# Antibody Fv variants against a Rhodococcus opacus serine protease

The target is a serine protease from Rhodococcus opacus, possibly a single domain of it.

Target sequence: MGLAVPINSTTRQIIAALVSAGRVRRAWLGIAGMQVPLPPKLQGRIGSKTGLQVAGVSPGSPAAEAGLRRGDIMVELDGKPIVTTTAVQRLMVEDAIDRQIEITVWRNGALVDVFARPRELAA

Starting Fv: VH: EVQLVQSGAEVKKPGASVKVSCKASGYTFTDYEMHWVRQAPGQGLEWIGGIILRNGNTIYRRKFQGRVTMTADTSTSTVYMELSSLRSEDTAVYYCARLAEGPFDYWGQGTLVTVSS VL: DVQVTQSPSSLSASVGDRVTITCRSSQSLLLDFIYLALSWYLHKPGKAPQLLIYEASKRASGVPDRFSGSGSGTDFTLTISSLQPEDFATYYCMQTFDYPITFGQGTKVEIK

A model of the two together, with the target as the first chain:
Amino acid sequence: MGLAVPINSTTRQIIAALVSAGRVRRAWLGIAGMQVPLPPKLQGRIGSKTGLQVAGVSPGSPAAEAGLRRGDIMVELDGKPIVTTTAVQRLMVEDAIDRQIEITVWRNGALVDVFARPRELAA
Amino acid sequence: EVQLVQSGAEVKKPGASVKVSCKASGYTFTDYEMHWVRQAPGQGLEWIGGIILRNGNTIYRRKFQGRVTMTADTSTSTVYMELSSLRSEDTAVYYCARLAEGPFDYWGQGTLVTVSS
Amino acid sequence: DVQVTQSPSSLSASVGDRVTITCRSSQSLLLDFIYLALSWYLHKPGKAPQLLIYEASKRASGVPDRFSGSGSGTDFTLTISSLQPEDFATYYCMQTFDYPITFGQGTKVEIK
């Protein structure tokens, strides 16, 4: 069951409260990142002007097991070419636990597909 | 109840190797990573590396690369850390620790390794 | 590498005092744009470290509620609201934002 509320800084606080109350199961992928512009040649292929560059991959995380690397630029997430911080946040609190998620990254001049299986964070 | 039980204290000479064991119980062994952390006398905690038990992959801190090997025996739920080419500065208490989703939630009792001539 | 730096390196306090320890990260520890990858440990000589706080602010199971954590981004605080005799120990923050895993230098809390 997904949240109907947009994900932002206030929404993060609300999600944390709902998780503490046992209302929403939390998934984690274990990445840090920031939105970056895509190279112009890639923008046309992907259908988006931006991607989400991986700035960190947490030890012990589903992202680490999937082979995501610092420097990857995520250009597709779960079949969608728009990869934003909100899209990642939404996926983690919607029905993603133990589901295989396809992620396409721009890595060293090529598109690479990785498959991650987000896990539930222990309460 | 989760328990991590380590092998006993070791005394080694410089240049030797030491292999410390960590036997896990009370949980599904392959669901977690096992990591090793040490504390030299008068020093803080220092991460050495870890092993992903689901697939056997290892990650080592750069300063230990080439001297440390981490292995596991899933049939006995035991992780091993072997440190070679020992020096006096490797004298420390060595801990195994289970990596949960972010923190080390359970730790072994520690194994003192003393390196002296 | 992500570095975490604690302050102070040591402090003296009496039973009942409020104690505050800070941990500063060289970069934001925010994962999945929701979770803070910062944990706190208590360590006494001859004992294994003990997890106190994870995700910057969540108490581990069995940890008394006099222990609290806070922070966002790069600045984190561990607070002991009323210091007890068993709380004299060395405290460490640890980041699991990225490899390698790193600890703060430790803060020794001593009896005054």
């Amino acid at each position: 069951m997904g949240l109907a509320v947009p994900i932002n800084s206030t929404t993060r606080q609300i999600i944390a409260a709902l998780v503490s109350a046992g209302r929403v199961r939390r998934a984690w992928l274990g990445i840090a990142g920031m939105q970056v512009p895509l190279p112009p040649k890639l923008q046309g292929r992907i259908g988006s002007k931006t991607g989400l560059q991986v700035a960190g991959v947490s030890p012990g995380s589903p992202a680490a097991e999937a082979g995501l690397r610092r420097g990857d630029i995520m250009v597709e997430l779960d079949g969608k070419p728009i990869v934003t911080t909100t899209a990642v946040q939404r996926l983690m609190v919607e029905d993603a636990i133990d589901r295989q998620i396809e992620i396409t990254v721009w890595r060293n001049g090529a598109l690479v597909d990785v498959f991650a299986r987000p896990r539930e964070l222990a309460a | 109840e989760v328990q991590l039980v380590q092998s006993g204290a070791e005394v080694k000479k410089p240049g030797a190797s030491v292999k410390v064991s960590c036997k896990a119980s009370g949980y599904t062994f392959t669901d977690y990573e096992m990591h090793w952390v040490r504390q030299a006398p008068g020093q803080g905690l220092e991460w050495i590396g870890g092993i992903i038990l689901r697939n056997g992959n290892t990650i080592y801190r750069r300063k230990f690369q080439g001297r440390v090997t981490m292995t596991a025996d899933t049939s006995t739920s035991t992780v091993y850390m072997e440190l070679s080419s020992l020096r006096s500065e490797d004298t420390a208490v060595y801990y195994c620790a289970r990596l949960a989703e972010g923190p080390f939630d359970y730790w072994g009792q520690g194994t003192l390794v003393t390196v002296s001539s | 590498d992500v570095q975490v730096t604690q302050s102070p390196s040591s402090l003296s306090a009496s039973v009942g005092d409020r104690v505050t320890i800070t941990c500063r990260s060289s970069q934001s520890l925010l994962l999945d744009f929701i979770y803070l990858a910062l944990s706190w440990y208590l360590h006494k000589p001859g004992k294994a470290p003990q997890l106190l706080i994870y995700e910057a602010s969540k108490r581990a199971s069995g940890v008394p509620d006099r222990f609290s954590g806070s922070g966002s981004g790069t600045d984190f605080t561990l607070t002991i609201s009323s210091l007890q005799p068993e709380d004299f120990a060395t405290y460490y923050c640890m980041q699991t934002f990225d490899y390698p895993i790193t600890f703060g230098q430790g803060t020794k809390v001593e009896i005054k």

The target site spans strands (Ile31–Gly33, Ala55–Val57), a helix (Thr85, Val88, Gln89) and loops bearing Trp28, Pro59, Arg70 and Arg119. Binder residues are marked HC (heavy chain) or LC (light chain), and unmarked residues are the target's. Numbering is sequential along each chain, not by an antibody scheme.

All structures and binding outcomes here are predictions, with no measurements behind them. Each variant is built on and compared with the incumbent, the best design so far.

## LC F33R and LC Y99D

LC Phe33 sits against Gly33, Leu52 and the helix, while LC Tyr99 covers Pro59 and hydrogen-bonds to the Gly60 backbone. The variant is predicted to bind far less strongly than the starting design and is dropped. It yields no reliable pose, but charges plausibly suit these largely nonpolar contacts poorly.

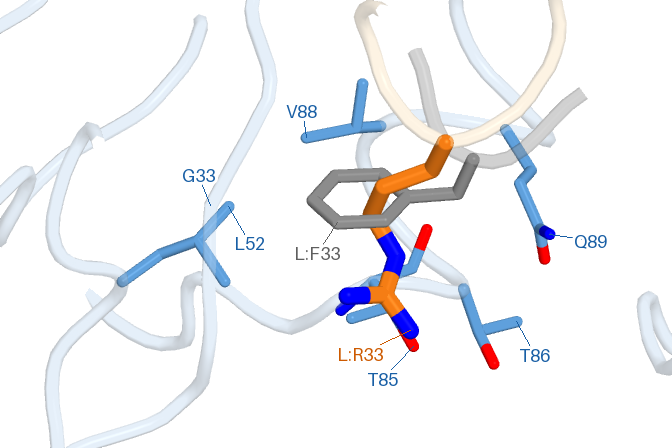
LC F33R overlaid on the earlier pose near Leu52, Val88 and Gln89, with the old side chain gray, the new one orange and target residues blue. Each close-up shows one of several predicted models, with close polar atoms joined by dashes; a bond that most other predictions lack is treated as absent in the text.

## HC E101Y and LC I34V

HC Glu101 lies against Trp28 and Leu121, and LC Ile34 against Gln89. In the computational screen, the pair weakens binding, so the incumbent stays. The pose is uncertain, leaving no contacts to explain the loss.

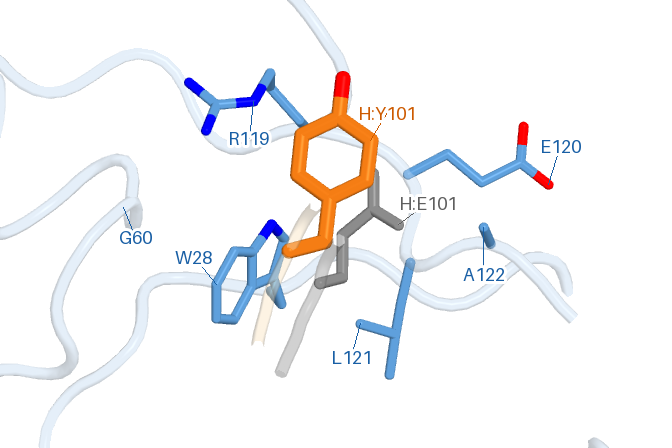
HC E101Y beside Trp28, Arg119 and Leu121.

## HC E101D

The same glutamate, on Trp28 and Leu121, is shortened by one methylene. With this mutation, affinity is expected to increase, and the variant becomes the incumbent. HC Asp101 keeps both contacts and adds a salt bridge to Arg119, suggesting that the shorter side chain places its charge better.

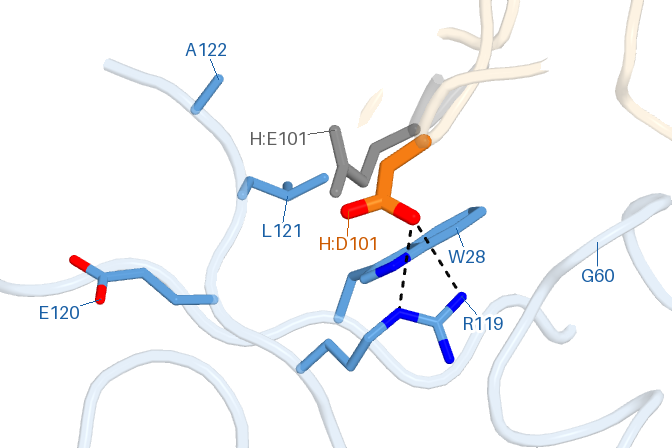
HC E101D beside Trp28, Arg119 and Leu121.

## HC L99N and LC D98M

HC Leu99 rests on Pro59. LC Asp98 touches Gly56, hydrogen-bonds to the Val57 backbone and forms a salt bridge with Arg70. The mutated sequence is modelled as binding far more loosely and is discarded. No dependable pose emerges, though methionine cannot keep the salt bridge and asparagine offers proline a poorer nonpolar partner.

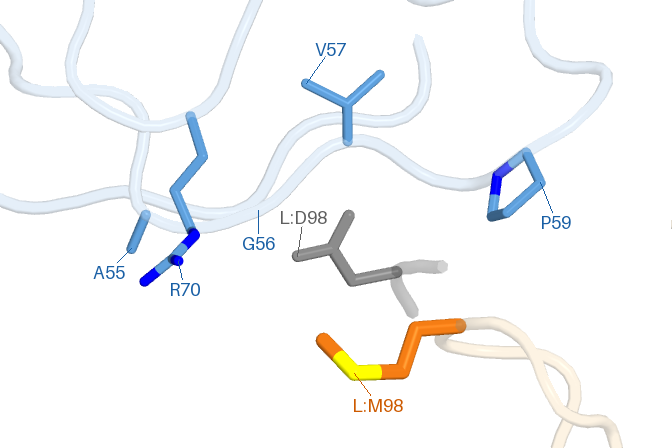
LC D98M near Gly56, Val57 and Arg70.

## LC F33L and LC E55K

LC Phe33 contacts Gly33, Leu52 and the helix, and LC Glu55 forms a salt bridge with Arg26. Predicted affinity is higher than the incumbent's, and both mutations carry forward.

LC Leu33 meets Thr85, Thr86 and Gln89, while LC Lys55 loses the salt bridge and only grazes Leu121 and Ala122. LC Asp32 gains packing as LC Ile34 and LC Tyr35 lose contacts, so the smaller leucine may let this loop settle differently.

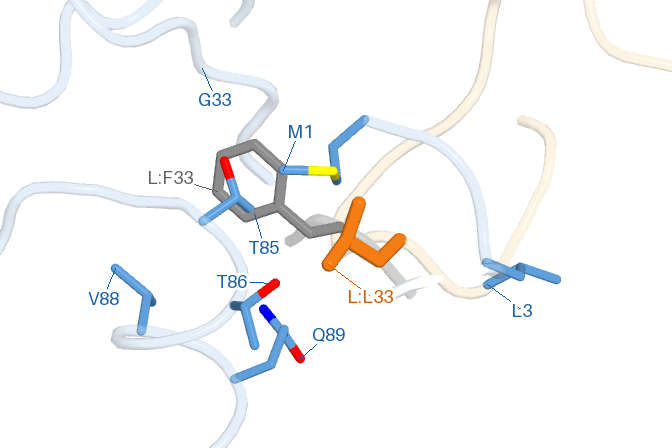
LC F33L near Thr85, Thr86 and Gln89.

## HC E33N and LC L33F

HC Glu33 only brushes Gly60, and LC Leu33 lies along the helix. This variant is predicted to bind less strongly than the incumbent and is set aside. HC Asn33 stays peripheral. The restored phenylalanine reaches Gly33 and Val88, but LC Asp32 loses its Gln89 contact, possibly displaced by the ring.

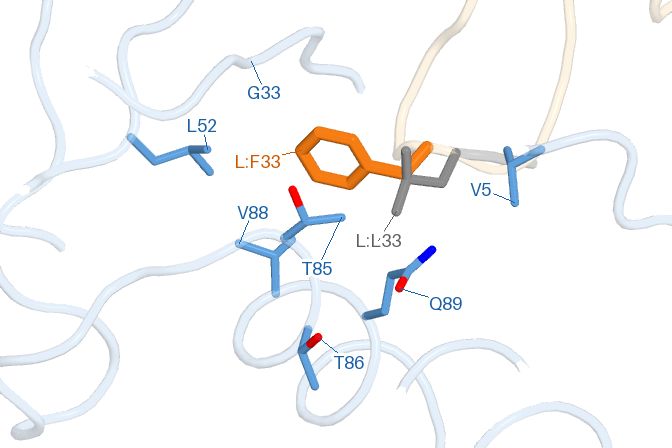
LC L33F near Gly33, Thr85, Val88 and Gln89.

## LC L33F

LC Leu33, on Thr85, Thr86 and Gln89, now reverts alone. The screen predicts weaker binding, so leucine stays. Phenylalanine keeps Thr85 and Gln89 but not Thr86, and LC Asp32 again loses Gln89. This isolates a preference for leucine in this background, probably a matter of shape, since both residues are hydrophobic.

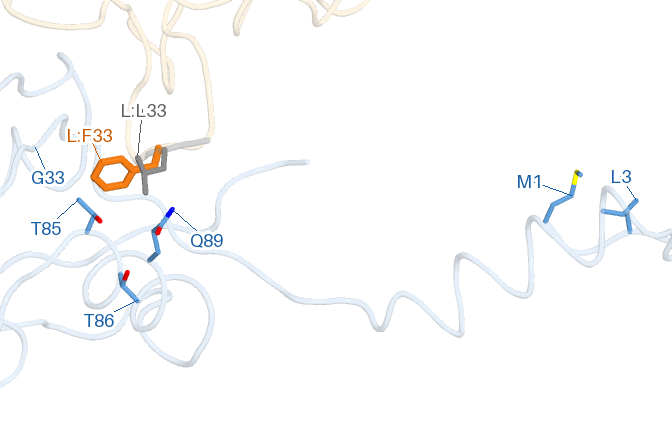
LC L33F near Thr85, Thr86 and Gln89.

## HC E33N, LC I34G, LC Y35V and LC Y99W

HC Glu33 grazes Gly60, and LC Ile34 skims Arg26, Gln89 and Leu121. LC Tyr35 contacts Trp28 and Leu121, and LC Tyr99 covers Pro59. With these mutations, affinity is expected to rise, and all four enter the incumbent.

LC Val35 and LC Trp99 keep their predecessors' partners, HC Asn33 remains marginal, and LC Gly34 makes no lasting contact. LC Leu33 shifts from Thr85 toward Arg26 and Trp28. Smaller neighbours may free the loop to move, but no single mutation can be credited.

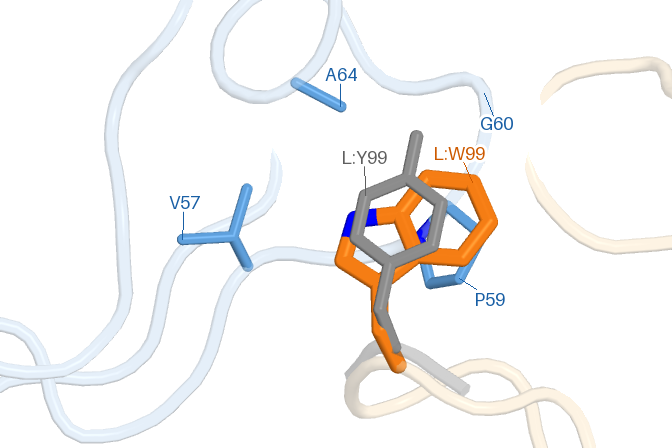
LC Y99W beside Pro59 and Gly60.

## HC N55H and LC F97S

HC Asn55 scarcely reaches Glu65. LC Phe97 covers Ala32, Ala55 and Gly56 and makes backbone hydrogen bonds with Val57 and Ser58. The new sequence is computed to bind far more loosely and is dropped. HC His55 is still marginal, while LC Ser97 only skims Gly56–Pro59. Losing the aromatic cover over small strand residues is the likelier cause.

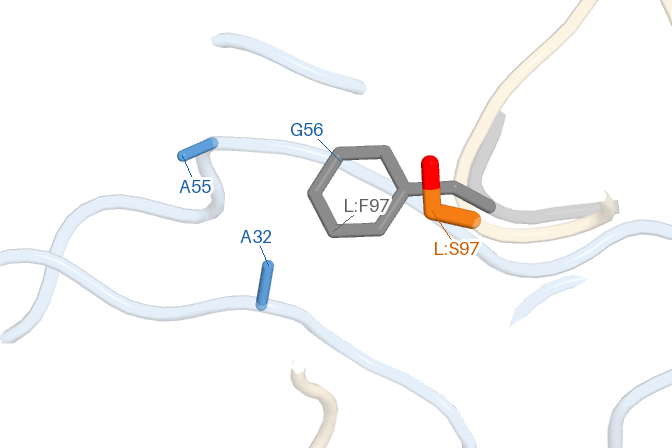
LC F97S near Ala32, Ala55 and Gly56.

## LC F97H and LC W99V

LC Phe97 covers that same patch, and LC Trp99 rests on Pro59. Predicted affinity is lower, and the incumbent stands. LC Val99 still meets Pro59. LC His97 keeps a backbone bond to Ser58 but loses the packing, and LC Asp98 loses its Val57 bond. A smaller, more polar ring seems a poor substitute, although valine may contribute.

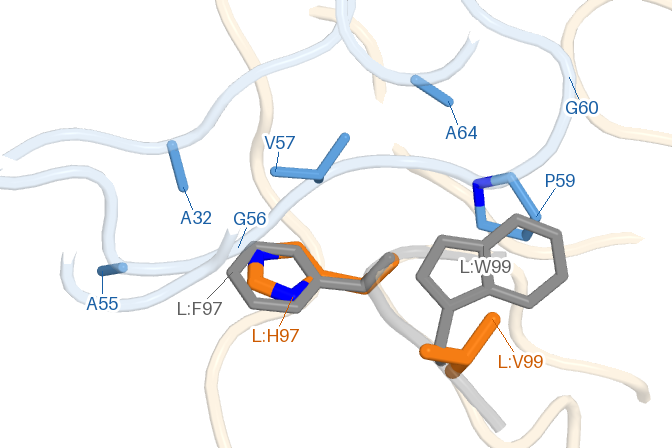
LC F97H and LC W99V near Ala32, Gly56 and Pro59.

## LC D32I and LC K58F

LC Asp32 hydrogen-bonds to Trp28 and the Leu29–Ile31 backbone, whereas LC Lys58 just brushes Ala123. The variant is predicted to bind more strongly than the incumbent and replaces it.

LC Ile32 keeps the backbone pairing with Ile31 and nestles against Ile31, Thr85, Val88 and Gln89. LC Leu33 gains Gln89 and Met92, and HC Asp101 now hydrogen-bonds to Trp28. LC Phe58 has no stable contact. Nonpolar packing, without the cost of burying a carboxylate, is the likely benefit, though neither mutation is tested alone.

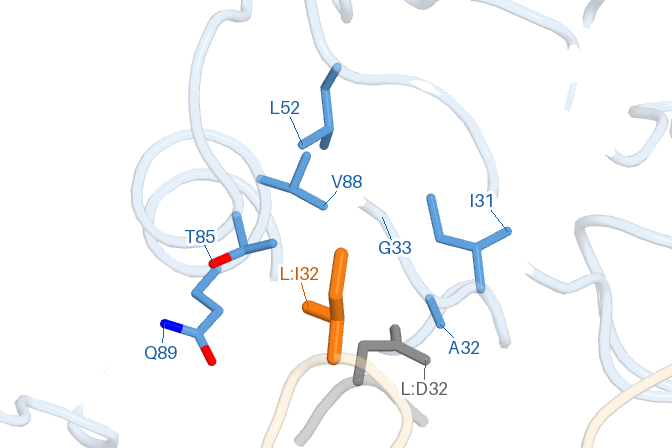
LC D32I among Ile31, Thr85, Val88 and Gln89.

## LC D98F and LC W99M

LC Asp98 engages Gly56, Val57 and Arg70, and LC Trp99 lies on Pro59. The screen predicts much weaker binding, so neither mutation is kept. No trustworthy pose results. Both variants that remove LC Asp98 fare badly, which suggests its polar bonds matter, although each carries a second mutation.

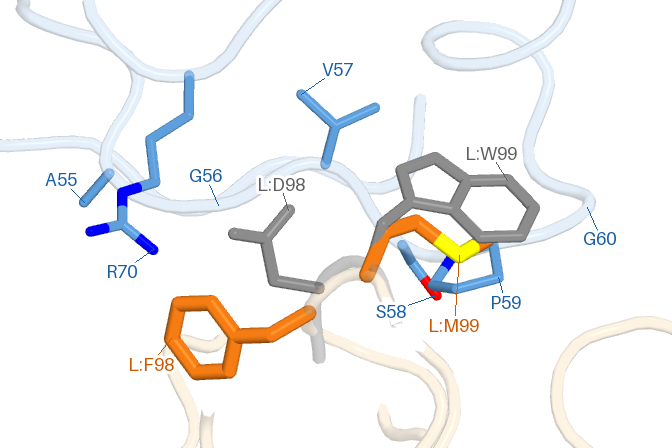
LC D98F and LC W99M overlaid on the earlier pose near Val57, Pro59 and Arg70.

## LC L30V and LC I101V

LC Leu30 lightly touches Ala32, and LC Ile101 contacts Pro59. With both trimmed to valine, affinity is expected to stay about the same, and the incumbent is retained. The valines preserve those contacts, which may explain the tolerance, although LC Leu33 loses Met92.

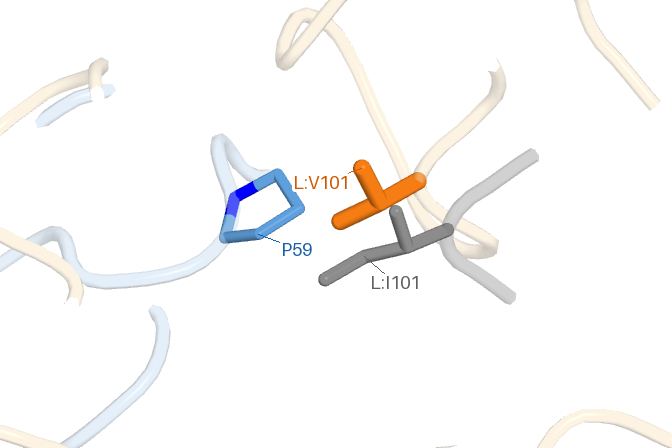
LC I101V beside Pro59.

## LC L31F

LC Leu31 fits against Ile31, Ala32 and Ser58. The phenylalanine sequence is modelled as binding far more loosely and is rejected. The ring adds contacts with Gly30, Gly56 and Val57, but LC Asp98 loses its Gly56 contact and Val57 hydrogen bond. The extra bulk appears to crowd out a more valuable interaction.

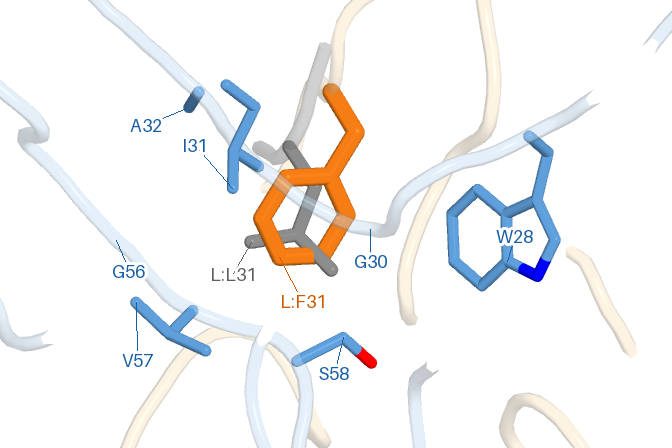
LC L31F near Ile31, Ala32, Gly56 and Val57.

## LC V35K and LC W99Y

LC Val35 now only grazes Trp28 and Leu121, and LC Trp99 covers Pro59. Predicted affinity is lower than the incumbent's, so both mutations are dropped. LC Lys35 lies against Trp28 and LC Tyr99 keeps Pro59, so the contacts do not explain the decline.

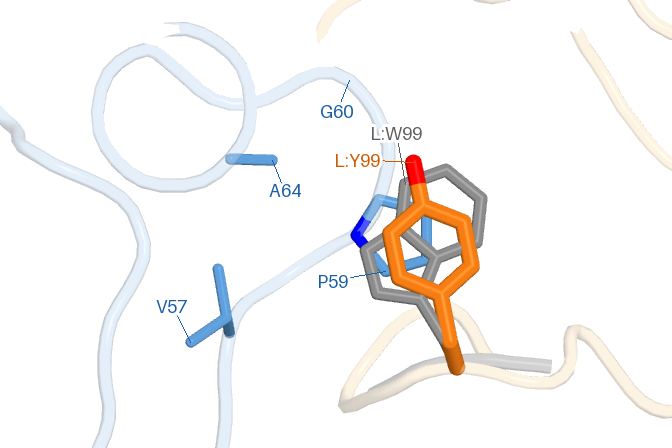
LC W99Y beside Pro59 and Gly60.

## The final design and what the target favors

The best design is the incumbent established by LC D32I and LC K58F, and it is predicted to bind far better than the start. It also carries HC E33N and E101D, and LC F33L, I34G, Y35V, E55K and Y99W.

Final Fv: VH: EVQLVQSGAEVKKPGASVKVSCKASGYTFTDYNMHWVRQAPGQGLEWIGGIILRNGNTIYRRKFQGRVTMTADTSTSTVYMELSSLRSEDTAVYYCARLADGPFDYWGQGTLVTVSS VL: DVQVTQSPSSLSASVGDRVTITCRSSQSLLLILGVLALSWYLHKPGKAPQLLIYKASFRASGVPDRFSGSGSGTDFTLTISSLQPEDFATYYCMQTFDWPITFGQGTKVEIK

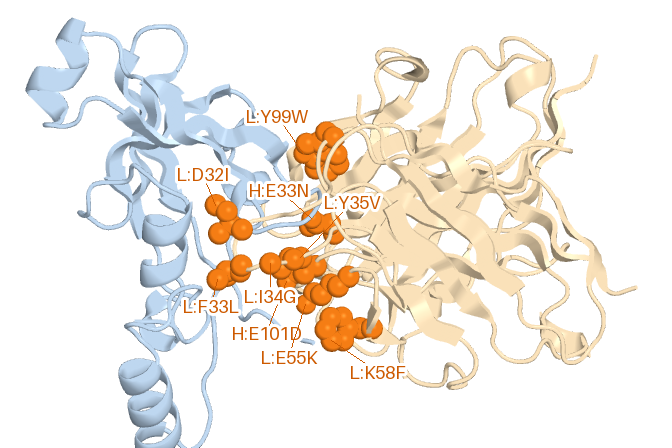
The final complex, with the target pale blue, the binder pale orange and side chains that differ from the start as orange spheres.

The predictions favor aliphatic side chains at LC 31–33: leucine against Ile31 and Ala32, isoleucine reaching the helix, and leucine near Trp28 and Met92. They favor LC Phe97 over the small strand residues, and a nonpolar surround for Pro59 from HC Leu99, LC Trp99 and LC Ile101, where valine also appears tolerated. Charges sit opposite matching partners: LC Asp98 with Arg70, HC Asp101 with Arg119, and the unvaried HC Arg54 with Glu65.

The clearest things to avoid are phenylalanine at LC 31 or LC 33 and the longer glutamate at HC 101. Paired mutations also argue against small or polar residues at LC 97, removing the LC 98 carboxylate, and placing charges at LC 33 and LC 99 together.